Researcher: The surface this nanobody covers is a largely helical patch on a metallopeptidase family protein, with tryptophans and leucines bordered by charged residues.

The target sequence is MPATVHPRERDVFDGLLEEEIEALPAPWTAWLEEVAVIVEDRVPPAIAEDMGLTADEAEGLLGLHTGVPLTERSVEDPASLPPEVRLFRAGLLAHAGWSRRRDSPATRARLAEQIRVTLLHELGHHAGLDEDDLDEAGYG

The starting binder, numbered sequentially rather than by an antibody scheme, is EVQLVESGGGLVQPGRSLTLSCAASGFLSNNYVLGWYRQAPGKQRELVAAILGSLTYYADSVKGRFTISRDNAKNSIYLQMNSLRPEDTALYYCAAYDLDRAEKYWGQGTQVTVSS

This is the structural model for those sequences.
């Protein structure tokens, strides 16, 4: 079984996420009201199975948008699943290179930035952007 | 790097309409949040409207009167302003926000004056 996210790591992550959300200006604050932001330690097995992810892919996943994007929403489908943006602590901690052993202002800044980038990336999916659109953002 | 040039401002009577245009030089990818800001004398710059893909945003003061749109073929953004009021008088700026780099680009502004 993969290692659990330590409670202190969870606290650091959740605090940085809260700070990033609180620092967002309009229009982000209005657009975030349209989705549920859910934080999980790891990709749930049911989601990994539905997406056909290998164990390594699931372990590395940073975020996920589920639900009907605005471009596909219909006024005649009021029972559609609510849109959700999920962030995965384990993937983001590893991607940013932050750990209890590598805790510094620089590693926290990288983690905060990756949390923000991932959150806004998944909002891009809610807006109807695909991965090619988002990859053109120039983090290459 | 993106350069933005606004046009369409002017002096109009209350109740009339104007359309502002913002032409971009350089590529505007779909990952930019595009928007219109305004700044009245002695006030802070405020976001009026924004667009990202299918998402739009309007400040409460302009909802129902202003419409933002994007024309990808013309690499341009528009602000349709209807039922103009004296309090809409401001210098209007087009802006592009790079989603991944957290960088914002501004135009020079176009003046809108609503007066009888």
């Amino acid at each position: 079984m993969p290692a659990t996210v330590h409670p202190r790591e969870r606290d650091v992550f959740d605090g940085l996420l809260e700070e990033e959300i609180e620092a967002l200006p309009a229009p982000w604050t209005a657009w975030l009201e349209e989705v549920a932001v859910i934080v999980e330690d790891r990709v749930p097995p049911a989601i990994a199975e539905d997406m056909g992810l290998t164990a390594d892919e699931a372990e590395g996943l940073l975020g996920l948008h589920t639900g009907v994007p605005l471009t596909e929403r219909s006024v005649e489908d009021p029972a559609s699943l609510p849109p959700e943006v999920r962030l995965f602590r384990a993937g983001l901690l590893a991607h940013a290179g932050w750990s209890r052993r590598r805790d510094s202002p620089a590693t926290r800044a990288r983690l905060a930035e990756q949390i923000r980038v991932t959150l806004l990336h998944e909002l891009g999916h809610h807006a109807g952007l695909d991965e090619d659109d988002l990859d053109e953002a120039g983090y290459g | 790097e993106v350069q933005l040039v606004e046009s369409g401002g002017g002096l109009v009577q209350p109740g009339r309409s104007l359309t502002l245009s913002c032409a971009a030089s350089g590529f505007l990818s779909n990952n930019y949040v595009l928007g219109w800001y305004r700044q009245a004398p002695g006030k802070q710059r405020e976001l009026v409207a924004a667009i990202l893909g299918s998402l739009t945003y309007y400040a409460d003061s302009v909802k129902g009167r202003f419409t933002i749109s994007r024309d990808n073929a013309k690499n341009s953004i528009y602000l349709q302003m209807n039922s103009l009021r004296p309090e809409d008088t401001a210098l209007y700026y087009c802006a592009a926000y790079d989603l991944d780099r957290a960088e914002k680009y501004w135009g020079q502004g176009t003046q809108v004056t609503v007066s009888s």

How do they meet?

Modeller: Every structure and outcome here is a computed prediction, with no experiment behind it. The binder's CDR2 lies across target Pro27, Trp31 and Ala127, CDR3 meets Trp28 and Leu120, and CDR1 reaches both tryptophans and Asp133. Each step makes one or more swaps in the parent sequence, meaning the best binder so far, and is compared with it.

Researcher: The first step is N31D in CDR1, where Asn31 only grazes target Leu129, Asp133 and Glu136. What is the predicted effect on binding?

Modeller: None. Asp31 still skims the two acidic target residues, perhaps too loosely for its charge to matter. The parent sequence stays.

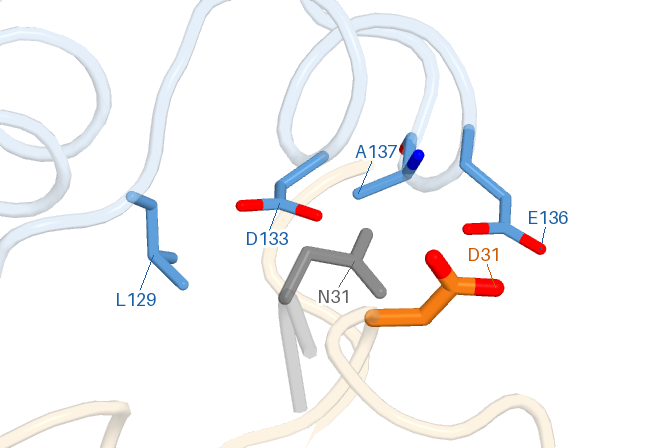
Binder swap N31D, with the old side chain gray, the new one orange, and target Leu129, Asp133 and Glu136 blue. These views use one predicted model apiece and draw its polar contacts as dashes; a bond that most other predictions lack is treated as absent in the text.

Researcher: In CDR2, Leu55 rests against target Trp31, Leu70 and Ala127, while CDR3's Asp100 brushes target Val117 and Leu134. Does L55Y+D100S outperform the parent sequence?

Modeller: No, it is predicted to underperform. Tyr55 trades target Leu70 for Leu123 and His126, Ser100 hydrogen-bonds to the target's Leu134 backbone, and binder Tyr57 loses target Ala26. The ring may fit less well than leucine, but neither swap is isolated.

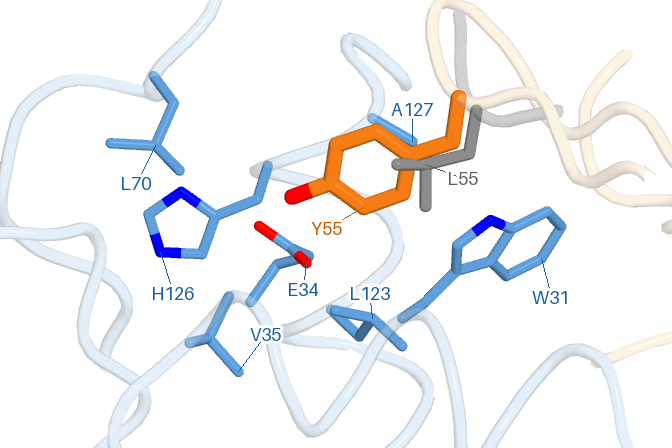
L55Y beside target Trp31, Leu70, Leu123 and His126.

Researcher: Also in CDR2, Ala50 touches target Pro27, and Ser54 hydrogen-bonds to the target's Ala127 backbone. Is it true that A50V+S54L would impair recognition?

Modeller: True, modelled recognition is impaired. The variant has no reliable placement on the target, so contacts cannot show which larger side chain is responsible.

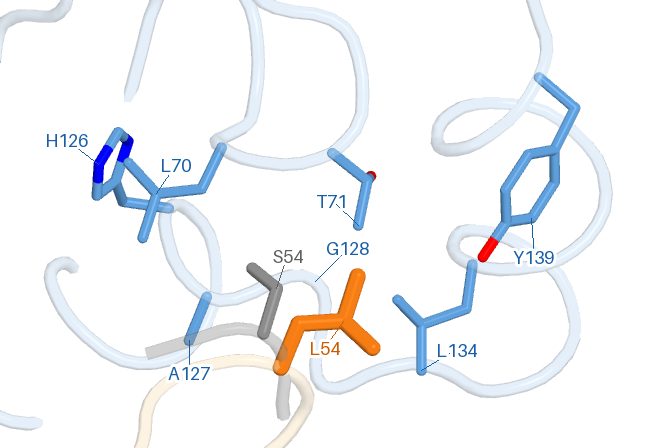
S54L near target Leu70, Thr71 and Ala127.

Researcher: Binder Gly53 skims target Ala127 and Leu129, and binder Leu99 lies against target Trp28 and Leu120. A verdict on the predicted effect of G53F+L99F?

Modeller: None. Phe53 covers target Ala127 through Leu129, while Phe99 keeps leucine's partners and adds a backbone hydrogen bond to target Arg116. However, binder Leu52 loses target Leu129 and binder Tyr97 loses target Trp28, so gains and losses may cancel.

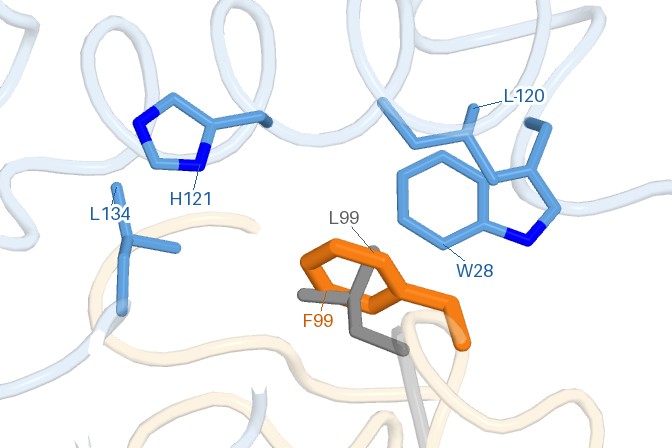
L99F with target Trp28, Leu120 and His121.

Researcher: CDR1's Val33 sits against target Trp28 and Trp31, while CDR3's Arg101 has no lasting contact. Does V33F+R101H beat the parent sequence?

Modeller: No, it is expected to bind less well, and no dependable pose emerges. Phenylalanine may be too large beside the tryptophans, though the other swap could contribute.

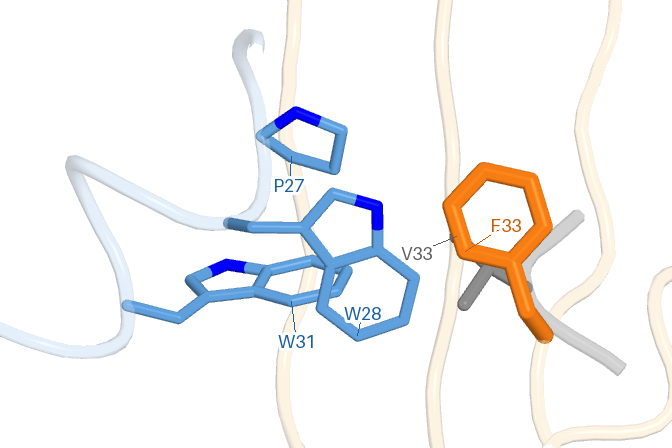
V33F beside target Pro27, Trp28 and Trp31.

Researcher: Tyr57 in CDR2 spreads over target Ala26, Pro27, Ala30 and Trp31. Suppose I say Y57D would impair recognition. True?

Modeller: True, and the predicted loss is large, leaving the binder's position uncertain. A short, charged aspartate is probably a poor substitute for a broad ring on this nonpolar surface.

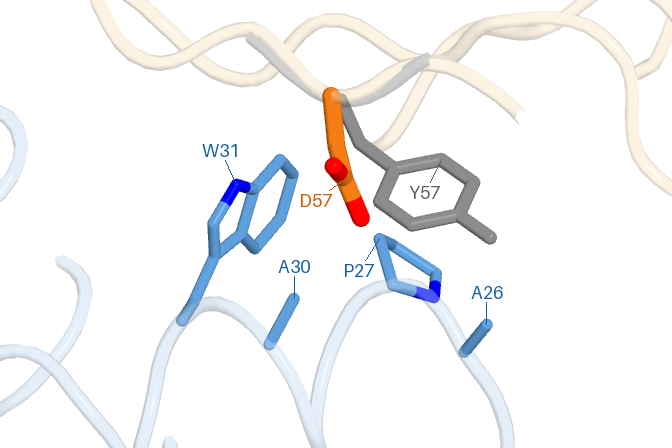
Y57D laid onto the earlier design's pose, near target Ala26, Pro27, Ala30 and Trp31.

Researcher: Binder Leu52 contacts target Trp31, Ala127 and Leu129, while binder Asp100 hardly reaches target Val117 and Leu134. What change is predicted for L52I+D100G?

Modeller: None. Ile52 keeps target Trp31 and Leu129 but loses Ala127, and Gly100 makes only glancing contact. Isoleucine seems to preserve enough nonpolar packing.

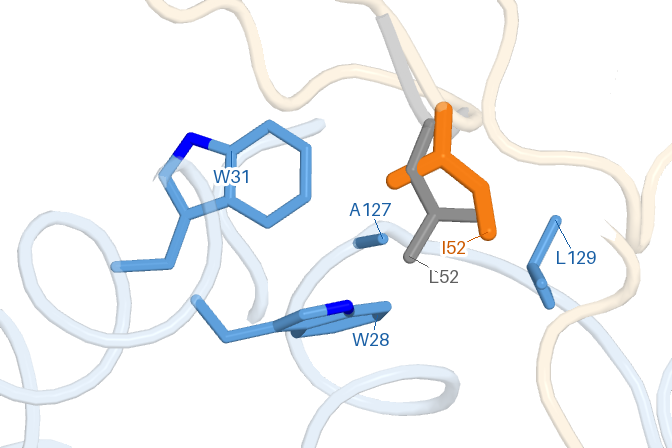
L52I among target Trp28, Trp31, Ala127 and Leu129.

Researcher: N31D+Y57L changes the binder's lightly engaged Asn31 and the tyrosine covering target Pro27 and Trp31. Does it outperform the parent sequence?

Modeller: No, its predicted binding is far poorer, with no trustworthy pose. N31D alone is neutral, which points to Y57L. Being nonpolar is apparently insufficient here, and the flat ring may matter.

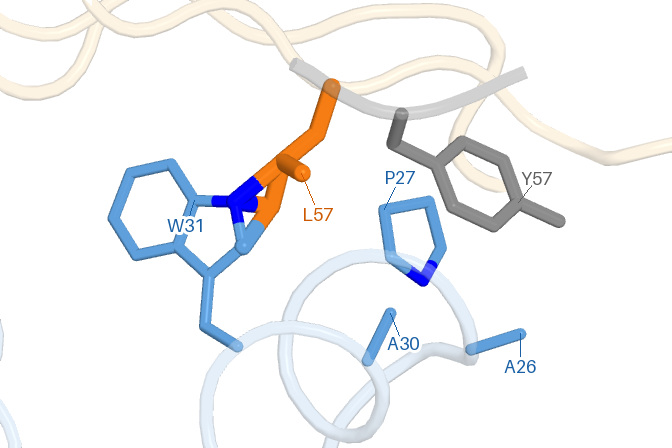
Y57L beside target Ala26, Pro27, Ala30 and Trp31.

Researcher: L52F+L99I replaces two binder leucines, one on target Trp31, Ala127 and Leu129, the other on Trp28 and Leu120. It would impair recognition: true?

Modeller: Not true; predicted recognition improves, and this becomes the parent sequence. Phe52 leaves target Ala127 but spans Trp28, Trp31, Gly124 and Leu129, while Ile99 keeps leucine's partners. Binder Leu55 gains target Leu123, and binder Tyr97 hydrogen-bonds to target Arg116. The ring plausibly fills space beside the glycine, although the credit belongs to the pair.

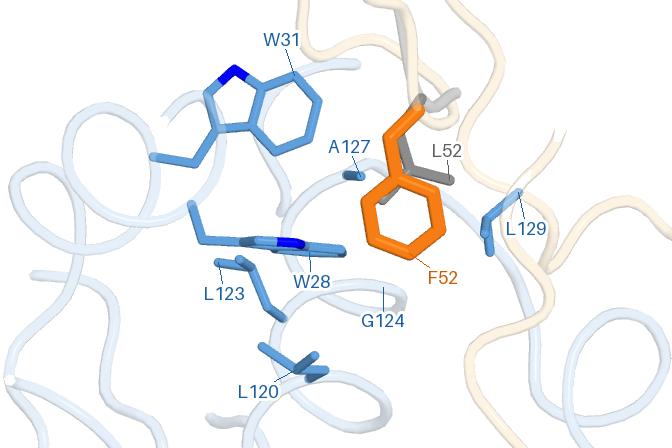
L52F among target Trp28, Trp31, Gly124 and Leu129.

Researcher: F52L+A102S removes that ring from the target's tryptophans and changes CDR3's Ala102, which grazes target Arg116. The predicted consequence?

Modeller: None. Leu52 touches target Trp28, Trp31 and Ala127, and hydrogen bonds form from binder Ser102 to target Arg116 and binder Asp100 to target His121. Either these compensate, or the ring matters less than it seems. The parent sequence keeps Phe52.

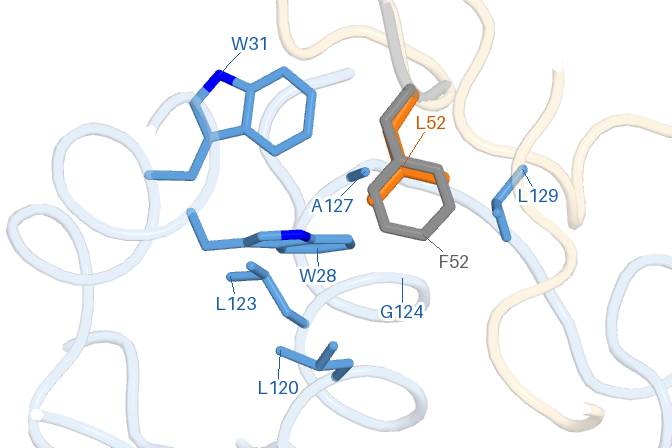
F52L among target Trp28, Trp31, Gly124 and Ala127.

Researcher: Binder Asn31 now rests on target Leu134, and binder Leu55 on target Trp31, Leu70, Leu123 and Ala127. Does N31L+L55Y do better than the parent sequence?

Modeller: No, it is predicted to do far worse. Leu31 meets target His121 and Leu129 instead, and Tyr55 loses target Leu123. Both variants containing L55Y decline, suggesting that tyrosine fits poorly, but each includes another swap.

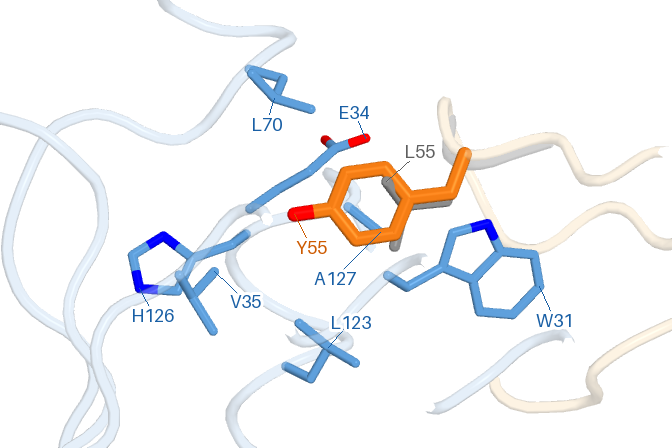
L55Y near target Trp31, Leu70, Leu123 and Ala127.

Researcher: V33A trims the binder valine lying against target Trp28 and Trp31. Is it true that recognition would suffer?

Modeller: Not true; computed recognition improves, and the swap is carried forward. Ala33 touches only target Trp28. Binder Asn30 gains target Leu129 and binder Asp100 hydrogen-bonds to target His121, while binder Tyr97 loses its bond to target Arg116. A smaller residue may let the binder settle around the tryptophans, consistent with the decline of the Phe33 variant.

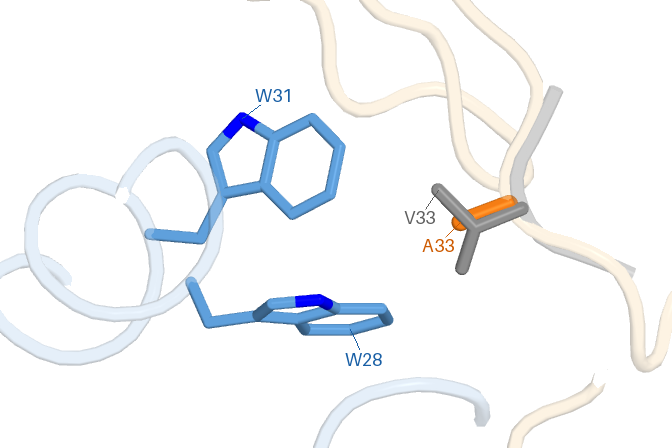
V33A beside target Trp28 and Trp31.

Researcher: Binder Ser54 hydrogen-bonds to target Ala127 through both backbone and side chain. Give me a verdict on the predicted effect of S54G.

Modeller: None. Gly54 keeps the bond between backbones, and binder Tyr97 regains its bond to target Arg116. The serine hydroxyl appears dispensable.

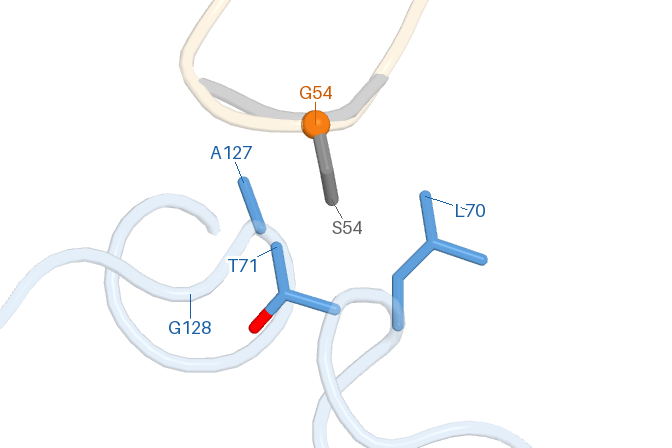
S54G near target Leu70, Thr71, Ala127 and Gly128.

Researcher: Binder Tyr57 now covers target Pro27, Ala30 and Trp31, and binder Arg101 still lacks a steady partner. Does Y57R+R101K outperform the parent sequence?

Modeller: No, it underperforms in the prediction. Arg57 touches the same residues, Lys101 brushes target Arg116, and binder Asn31 loses target Leu134. Arginine's long chain may imitate the ring imperfectly, which fits the other replacements of Tyr57, though this step doesn't isolate it.

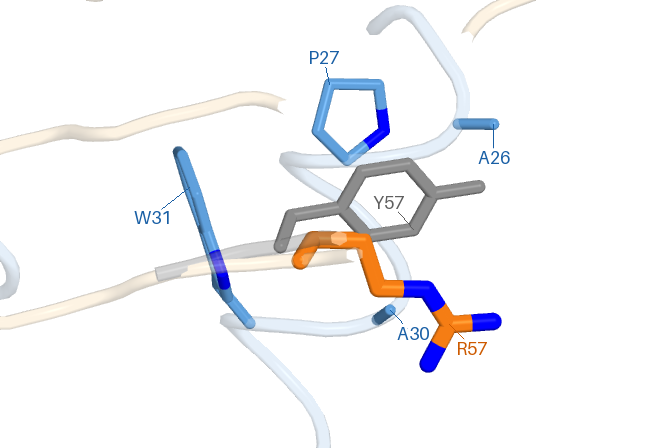
Y57R beside target Pro27, Ala30 and Trp31.

Researcher: In CDR3, Asp100 hydrogen-bonds to target His121, and Ala102 skims target Arg116. D100M+A102Q would impair recognition: true?

Modeller: Not true; recognition is expected to hold steady. Met100 gives up that bond, lies against target Val117, Leu120 and Tyr139, and makes a backbone hydrogen bond to Arg116. Gln102 stays marginal. Losses elsewhere, including binder Leu55's contact with target Leu123, may offset the gains.

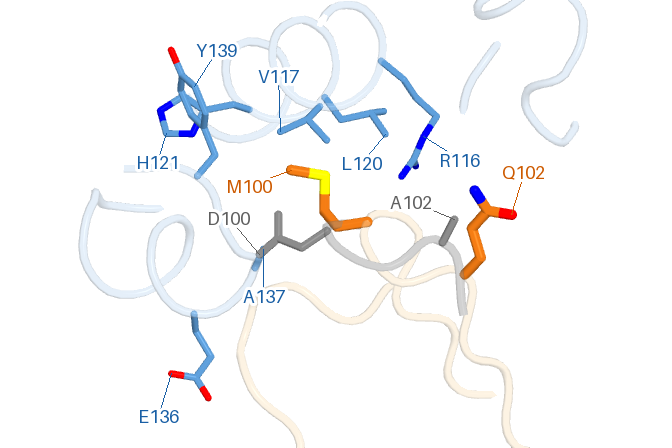
D100M+A102Q with target Arg116, Val117, Leu120 and Tyr139.

Researcher: Take S54V+I99Y. Ser54 bonds to target Ala127, while Ile99 touches target Trp28, Leu120 and His121 and has a backbone hydrogen bond to Arg116. The predicted effect?

Modeller: None. Both backbone bonds survive, Val54 adds packing against target Leu70 and Thr71, and Tyr99 adds target Val117, while binder Asp100 loses its bond to target His121. Both positions seem tolerant of different side chains.

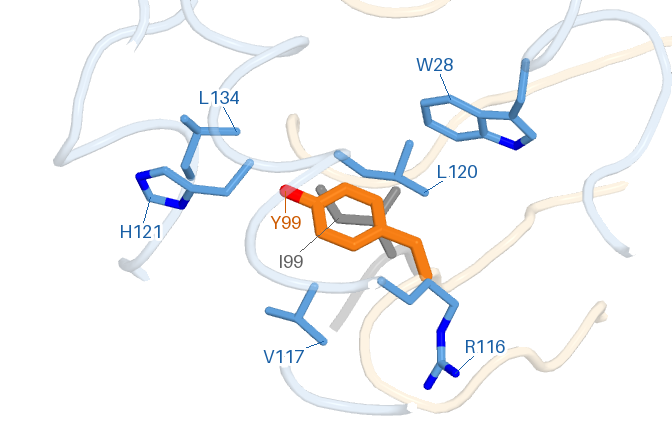
I99Y among target Trp28, Val117, Leu120 and His121.

Researcher: Binder Phe52 spans target Trp28, Trp31, Gly124 and Leu129, and binder Arg101 remains unengaged. Does F52Y+R101F beat the parent sequence?

Modeller: No, they are predicted to perform alike. Tyr52 keeps those contacts and hydrogen-bonds to the target's Leu120 backbone, and Phe101 reaches target Gly140. The new bond may only repay the cost of taking a hydroxyl out of water.

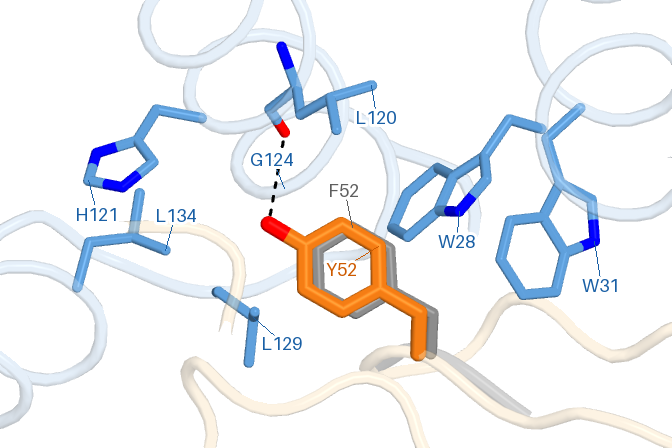
F52Y among target Trp28, Trp31, Leu120 and Gly124.

Researcher: CDR1's Ser29 has no stable contact, and CDR3's Asp100 bonds to target His121. Is it true that S29R+D100Y would impair recognition?

Modeller: Not true; modelled recognition improves, and both swaps are kept. Arg29 reaches target Ala137. Tyr100 lies against target Val117, Leu134 and Tyr139 and hydrogen-bonds to His121 and the Leu134 backbone, while binder Asn30 loses target Leu129. Tyrosine may help by combining packing with polar bonds, and arginine may suit this acidic stretch of the target, but their shares are unknown.

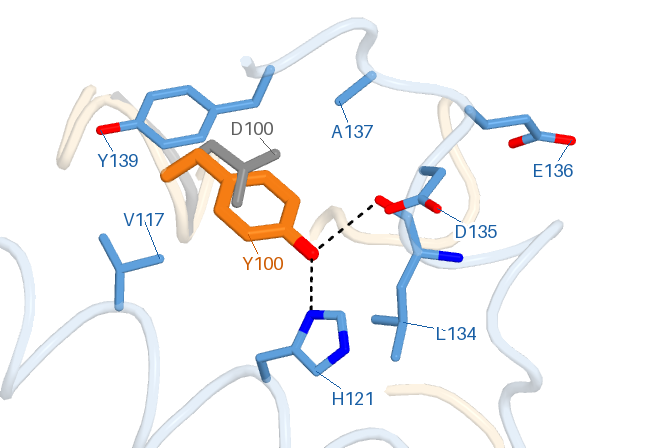
D100Y among target Val117, His121, Leu134 and Tyr139.

Researcher: Which design comes out best overall?

Modeller: The one carrying S29R+V33A+L52F+L99I+D100Y. It is predicted to bind far better than the starting design, and its interface is modelled with confidence.

Its sequence is EVQLVESGGGLVQPGRSLTLSCAASGFLRNNYALGWYRQAPGKQRELVAAIFGSLTYYADSVKGRFTISRDNAKNSIYLQMNSLRPEDTALYYCAAYDIYRAEKYWGQGTQVTVSS

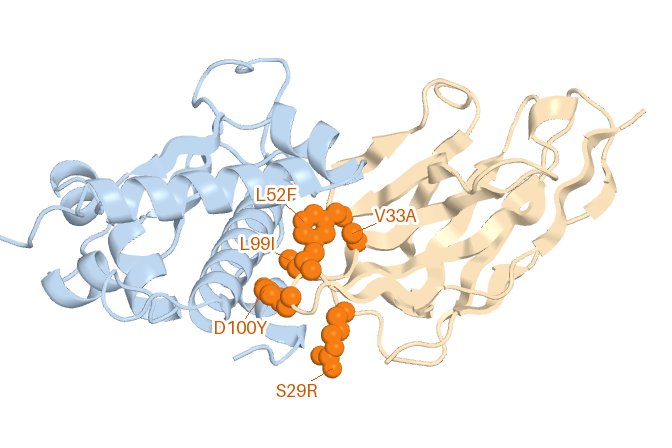
The whole final complex, with the target pale blue, the binder pale orange, and side chains that differ from the start as orange spheres.

Researcher: So what does this target want from a binder?

Modeller: The predictions favor close nonpolar packing around target Pro27, Trp28 and Trp31. On the binder, the clearest preferences are tyrosine's broad ring at 57 and a small alanine at 33, each supported by a single swap. Around them sit leucine at 55 and hydrophobic residues at 52 and 99, where both aliphatic and aromatic side chains are tolerated. Binder position 54 holds target Ala127 through its backbone, whether it is serine, glycine or valine.

Toward target His121 and the stretch from Leu134 to Tyr139, the predictions favor binder Tyr100 together with Arg29. They disfavor replacing binder Tyr57 with aspartate, and probably with leucine or arginine. With less certainty, because the swaps come in pairs, they also argue against phenylalanine at 33, tyrosine at 55, and A50V+S54L. Extra contacts alone are a poor guide, since several variants gain them with no change in predicted binding.